Q: What chemical problem does this site pose for a binder?

A: It mixes greasy patches with charged residues of both signs, so a binder has to bury nonpolar side chains while placing each charge near an opposite one. The target is a bacterial transcriptional regulator of the GntR family, a group of DNA-binding proteins. Everything said here about binding is inferred by computation; none of it has been observed in an experiment.

Q: Here are the two chains, each numbered from its first residue.
Target: MFTVDPKSSLPIYEQLVAQIIRAIARGLLRSGEQMPSVRELASTLLVNPNTVSRAYQELESRNFIVTMRGKGSFISDLPIEHVKQAAILPHVQTLCTVANELSISNADLYQLLIQTREDSSC
Starting binder, a 94-residue minibinder: SRRRLRRGQLALARLAALFLDLRGEEELAERVLEVFRRGSLEEIREAFSREELRRIAEMLEEGVESIEESATFSEEEKEEARRYFREVRALAER
This starting binder is the first reference. Take M59L+E69I, both in binder helix 4. Is this variant a stronger binder than the reference?

A: No, it is predicted to be much weaker. In the reference, M59 packs against target T44, while E69 hydrogen-bonds to target S37 and lies near the like-charged E40. The model settles on no reliable placement for the variant, so its new contacts can't be read. One possible reason is that I69 puts a greasy side chain among polar target residues, but the pair doesn't show which substitution matters. The reference stands.

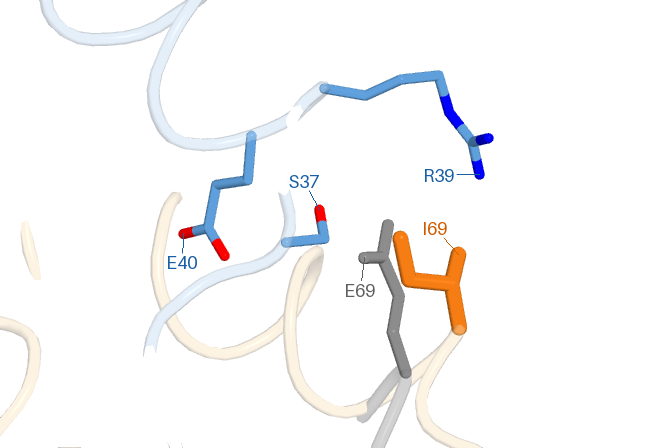
Close-up of E69I, with the old side chain gray, the new one orange and target residues S37, R39 and E40 blue. Throughout, dashed lines are the polar contacts of just the one model drawn; a bond that most other predictions lack is treated as absent in the text.

Q: Next is D21T+E65Q, in helices 1 and 4. Does the variant gain or lose affinity for the target?

A: It is predicted to lose affinity. D21 forms a salt bridge with target R26 and packs on L28; E65 sits near target E40, an unfavorable pairing of like charges. T21 has no charge to offer R26, which may contribute to the loss. The modelled complex is too uncertain to show what replaces the old contacts, and the reference is kept.

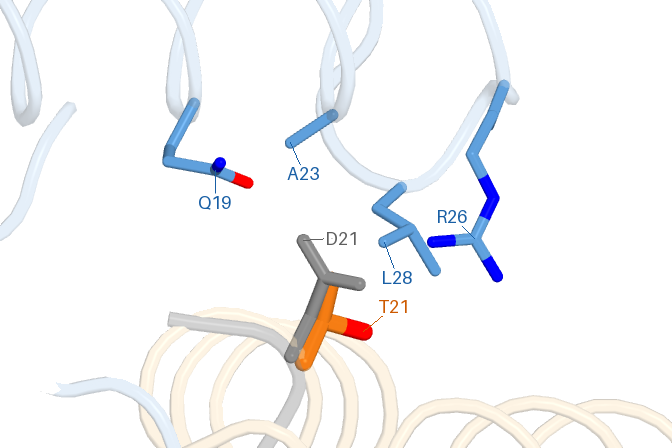
Close-up of D21T with target residues Q19, A23, R26 and L28.

Q: D21T also appears with a different partner, M59H in helix 4. What is the binding consequence of D21T+M59H?

A: Strongly reduced binding, according to the prediction. The reference loses the same D21 pairing with target R26, and M59, which packs on target T44, becomes a more polar histidine. Again no dependable arrangement emerges. Losing the negative charge at 21 is a plausible factor, but neither substitution is tested alone here. The reference doesn't change.

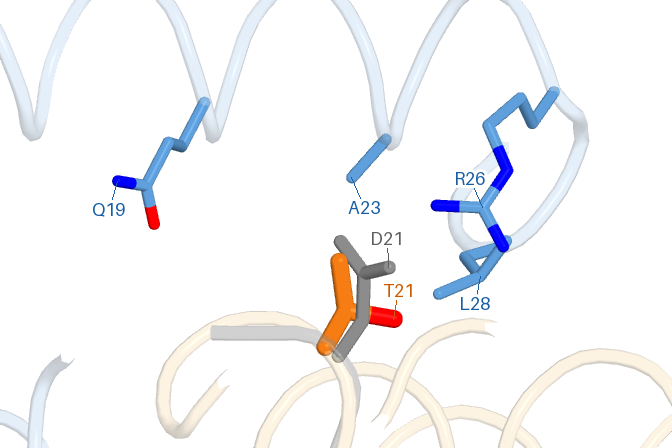
Close-up of D21T, laid onto the earlier design's pose, with target residues Q19, A23, R26 and L28.

Q: Consider E62D+A71Y, the first in helix 4 and the second in the loop after it. What happens to binding?

A: It likely stays about where it is. E62 hydrogen-bonds to target T44 and packs on it, with target E40's like charge nearby; D62 keeps only the hydrogen bond. A71 merely packs on target K71, whereas Y71 also packs on G70, its side chain hydrogen-bonds to the G70 backbone, and its own backbone bonds to Q34. Elsewhere, R14 no longer packs on target E33 and T72 loses its hydrogen bond to Q34. These losses may offset the tyrosine's gains. The reference remains.

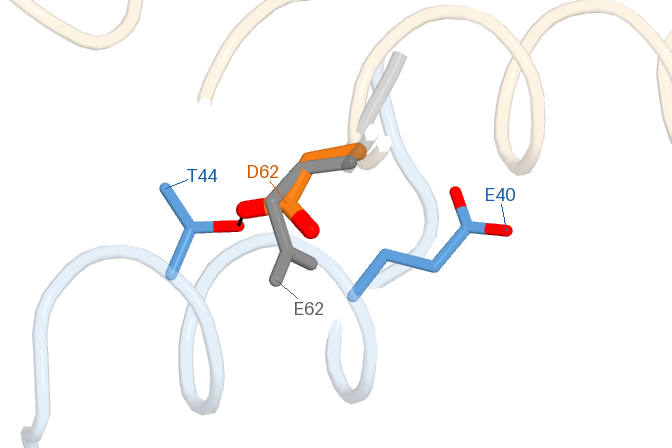
Close-up of E62D with target residues E40 and T44.

Q: Now E30S, a single substitution in helix 2. Can it be regarded as beneficial for engaging the target?

A: No, the prediction makes it inconsequential. E30 packs on target R26 and forms a salt bridge with it; S30 keeps a hydrogen bond to the same arginine. That remaining polar contact may be enough here. The substitution isn't carried forward.

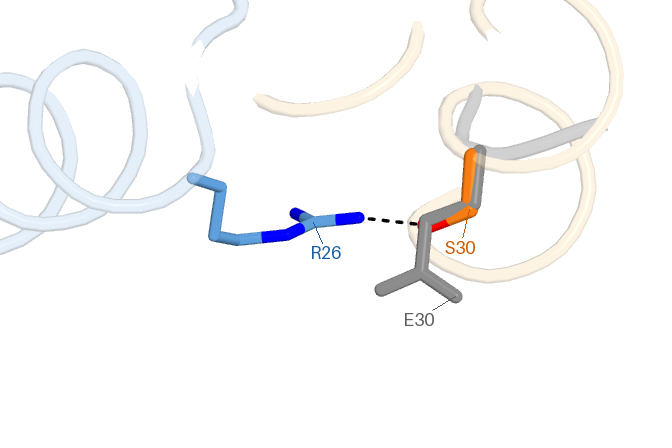
Close-up of E30S with target residue R26.

Q: Would R14N, in helix 1, help or hurt the interaction?

A: Hurt, and badly, by the model's estimate. R14 forms a salt bridge with target E33 and packs on E33 and R30, although R30 carries the same charge. Asparagine is neutral and can't rebuild that salt bridge, but whether this accounts for so large a drop is unclear, since the variant's placement is unreliable. R14 stays in the reference.

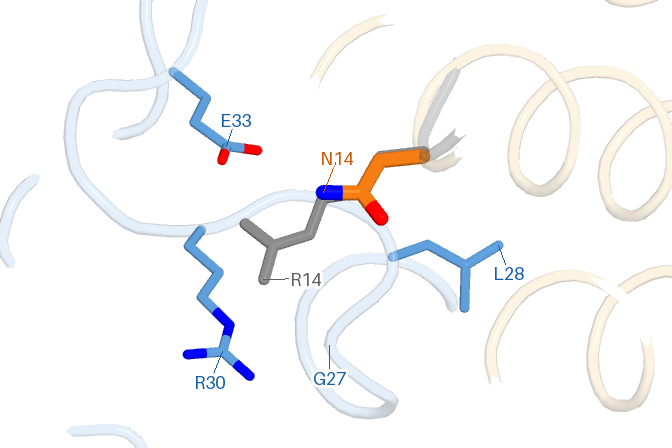
Close-up of R14N, laid onto the earlier design's pose, with target residues G27, L28, R30 and E33.

Q: G24A changes the loop between helices 1 and 2. Is the variant a stronger binder than the reference?

A: No, it is predicted to be far weaker. G24 has no lasting contact with the target, so lost contacts don't explain the result. Glycine allows backbone shapes that alanine disfavors, so the loop itself may be disturbed, though the uncertain model can't confirm that. The glycine is retained.

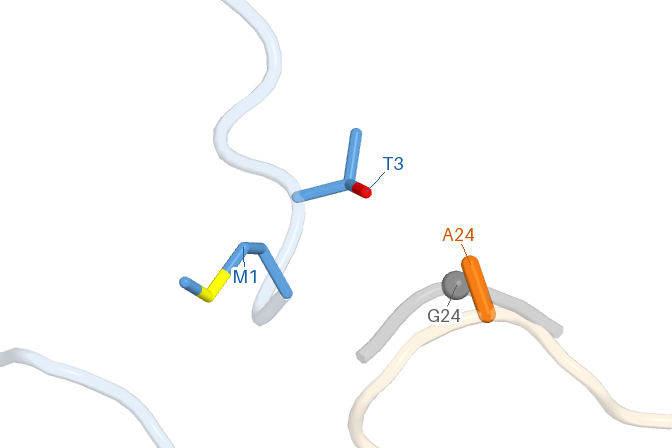
Close-up of G24A with target residues M1 and T3.

Q: R23Q+A71G pairs the end of helix 1 with the loop after helix 4. Does affinity rise or fall?

A: The variant is predicted to gain affinity. R23 packs on target M1, and its side chain hydrogen-bonds to the T44 backbone. Q23 keeps both contacts and adds packing on L45, while G71 leaves only faint contact with G70 and K71. A neutral polar side chain may suit position 23, but the two substitutions aren't separated. Both are carried forward, so the reference now has Q23 and G71.

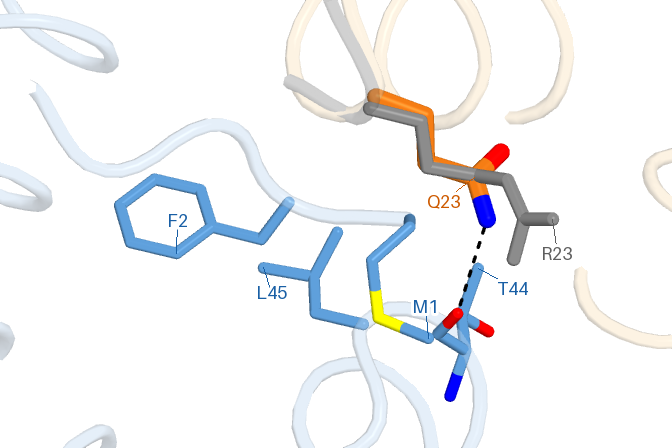
Close-up of R23Q with target residues M1, F2, T44 and L45.

Q: On this new reference, E65Q is made alone in helix 4. What is its binding consequence?

A: Essentially unaltered binding is predicted. E65 lies near the like charge of target E40; Q65 removes that clash and packs on E40 instead. The repulsion was probably mild at this position. It also makes E65Q a less likely culprit in the earlier D21T+E65Q variant, although the reference was different then. E65 stays.

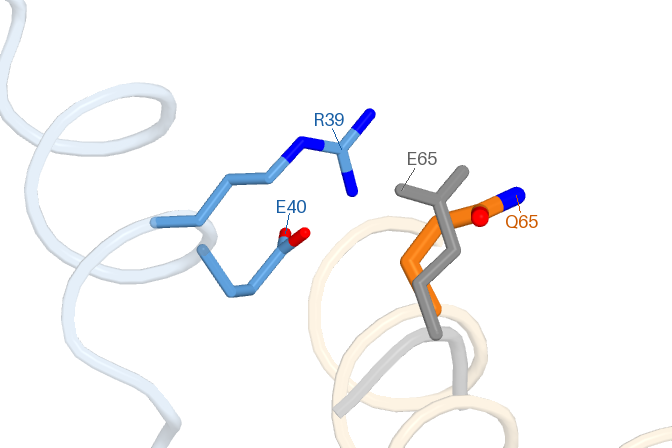
Close-up of E65Q with target residues R39 and E40.

Q: One helical turn earlier is E62H. What happens to binding?

A: It likely goes up, by a large margin. In the current reference, E62's only listed contact is its like-charge proximity to target E40. H62 hydrogen-bonds to E40 and packs on T44. Turning a repulsive neighbor into a bonding partner probably helps; D62, still acidic, had no such bond to E40. This substitution is isolated, and H62 joins the reference.

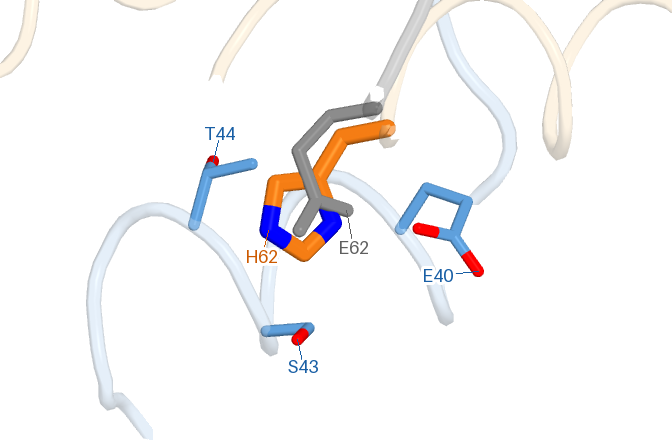
Close-up of E62H with target residues E40, S43 and T44.

Q: Returning to position 23, can Q23V be regarded as beneficial?

A: No, it is predicted to be detrimental. V23 still packs on target M1 but can't make Q23's side-chain hydrogen bond to the T44 backbone. That missing polar contact may explain the loss, even though H62 gains a hydrogen bond to T44. Binder E26 also stops packing on target R26. Q23 is kept.

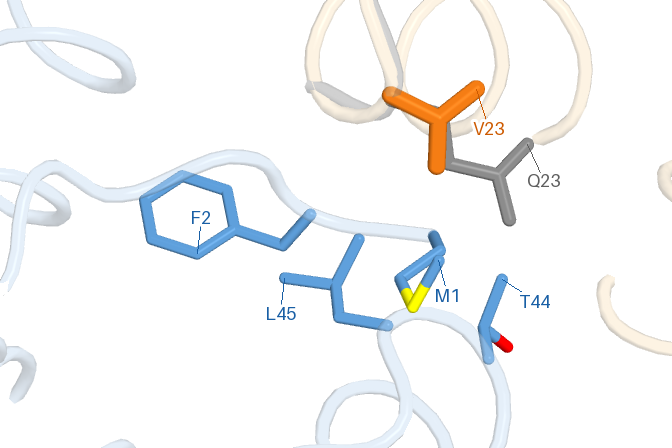
Close-up of Q23V with target residues M1, F2, T44 and L45.

Q: Would L18H+D21Y, both in helix 1, help or hurt?

A: Hurt severely, the predictions suggest. L18 packs on target L29 and P36, while D21 pairs with R26 and packs on L28. The variant puts a more polar side chain in a greasy spot and removes a negative charge facing an arginine. Either could be responsible, and no trustworthy placement is available to decide. The reference holds.

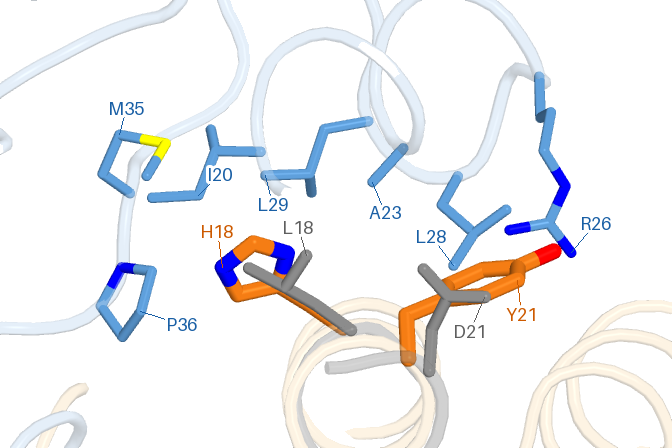
Close-up of L18H and D21Y, laid onto the earlier design's pose, with target residues I20, A23, R26, L28, L29, M35 and P36.

Q: D21E+Q23Y keeps the charge at position 21 but places an aromatic ring at 23. Is this variant a stronger binder than the reference?

A: No, much weaker, as modelled. D21 contacts target R26 and L28; Q23 contacts M1 and the T44 backbone. Glutamate keeps the negative charge but is longer, and tyrosine is far bulkier than glutamine, so size may be the difficulty. The model can't show which substitution is to blame, and neither is adopted.

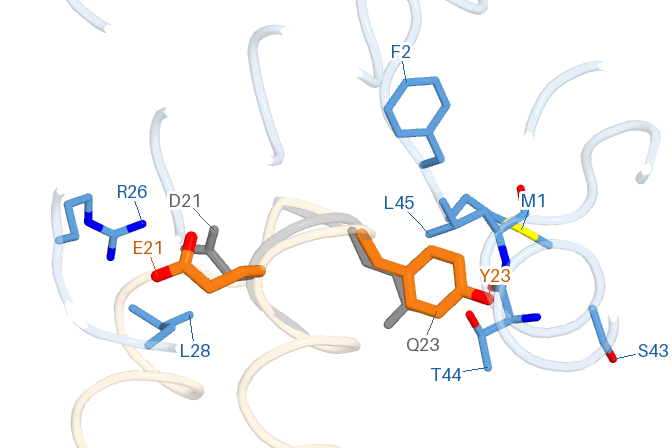
Close-up of Q23Y and D21E, laid onto the earlier design's pose, with target residues M1, F2, R26, L28, S43, T44 and L45.

Q: R14S+G71R alters helix 1 and the far loop. Does it gain or lose affinity?

A: Neither; affinity is predicted to be conserved. R14 has a salt bridge with target E33 and side-chain hydrogen bonds to the G27 and L28 backbones. S14 keeps only a hydrogen bond to E33, and R71, like G71, makes little contact. Binder R37 now hydrogen-bonds to the G27 backbone, which may compensate, while Q23 loses its bond to the T44 backbone. The reference is unchanged.

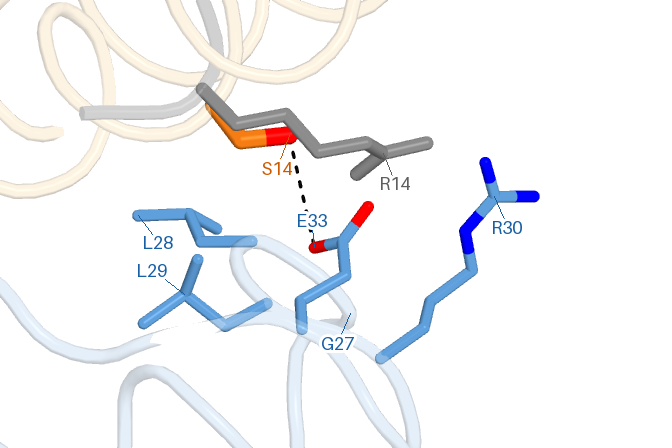
Close-up of R14S with target residues G27, L28, L29, R30 and E33.

Q: L33V+T72S trims one side chain in helix 2 and another in the last loop. What is the consequence?

A: Enhanced binding is predicted. V33 still packs on target L28, as L33 did, and S72 keeps T72's hydrogen bond to Q34 and its packing on K71 and F74. Binder L22 additionally packs on target L16. These near-identical contacts don't really explain the gain, and the two substitutions can't be ranked. Both enter the reference.

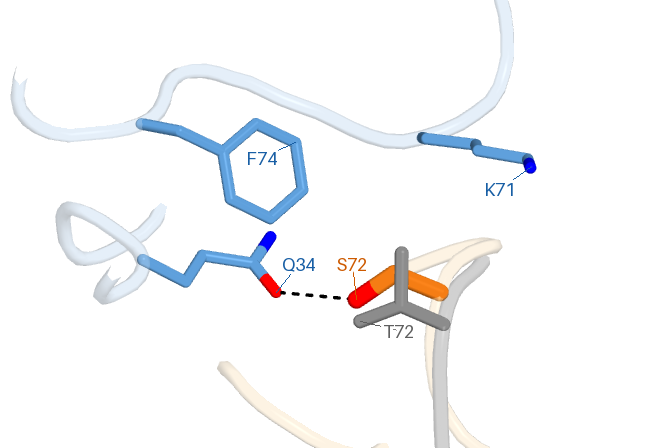
Close-up of T72S with target residues Q34, K71 and F74.

Q: With E65K+E69D, both in helix 4, what happens to binding?

A: It likely stays put. E65 and K65 both pack on target E40, though lysine removes the like charge. E69 hydrogen-bonds to S37 and has a salt bridge with R39; D69 shows neither and remains near E40. Binder E26 also loses its salt bridge with target R22. Relief at 65 may balance the losses, but the pair can't prove it. Neither substitution is kept.

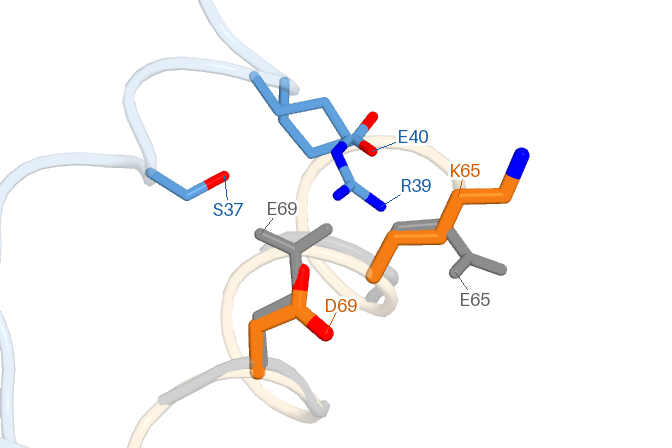
Close-up of E69D and E65K with target residues S37, R39 and E40.

Q: Which design is the best overall?

A: It is the starting binder with R23Q+L33V+E62H+A71G+T72S, predicted to bind far better than the start.
Best design: SRRRLRRGQLALARLAALFLDLQGEEELAERVVEVFRRGSLEEIREAFSREELRRIAEMLEHGVESIEESGSFSEEEKEEARRYFREVRALAER

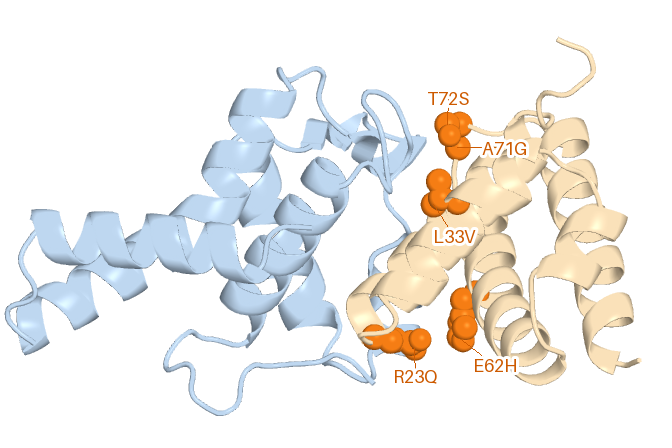
The whole final complex, with the target pale blue, the binder pale orange and the side chains that differ from the start shown as orange spheres.

Q: So what does this target want from a binder?

A: The predictions favor a greasy face on helix 1, with L15, L18, F19 and L22 against target residues such as P36, L29, L41 and L45. Only L18 among these is tested, and only alongside D21Y. Beside them, D21 faces target R26; every variant that changes it fares worse, always with a partner, so keeping aspartate is the cautious choice.

At 23, a neutral polar side chain that reaches the T44 backbone looks best, and valine is disfavored. Still, that bond also vanishes in R14S+G71R without a clear penalty, so it isn't the whole story.

The clearest lesson is at 62: near target E40, histidine is favored over an acid. Removing a like charge isn't enough by itself, as E65Q shows. Position 30 tolerates serine, and 33 and 72 appear to accept smaller side chains that keep their contacts. R14 is ambiguous: asparagine is costly, yet serine with G71R is not. At 69, a polar side chain seems safer than a greasy one, though both tests are paired. Finally, leave G24 alone: a residue that doesn't touch the target can still matter.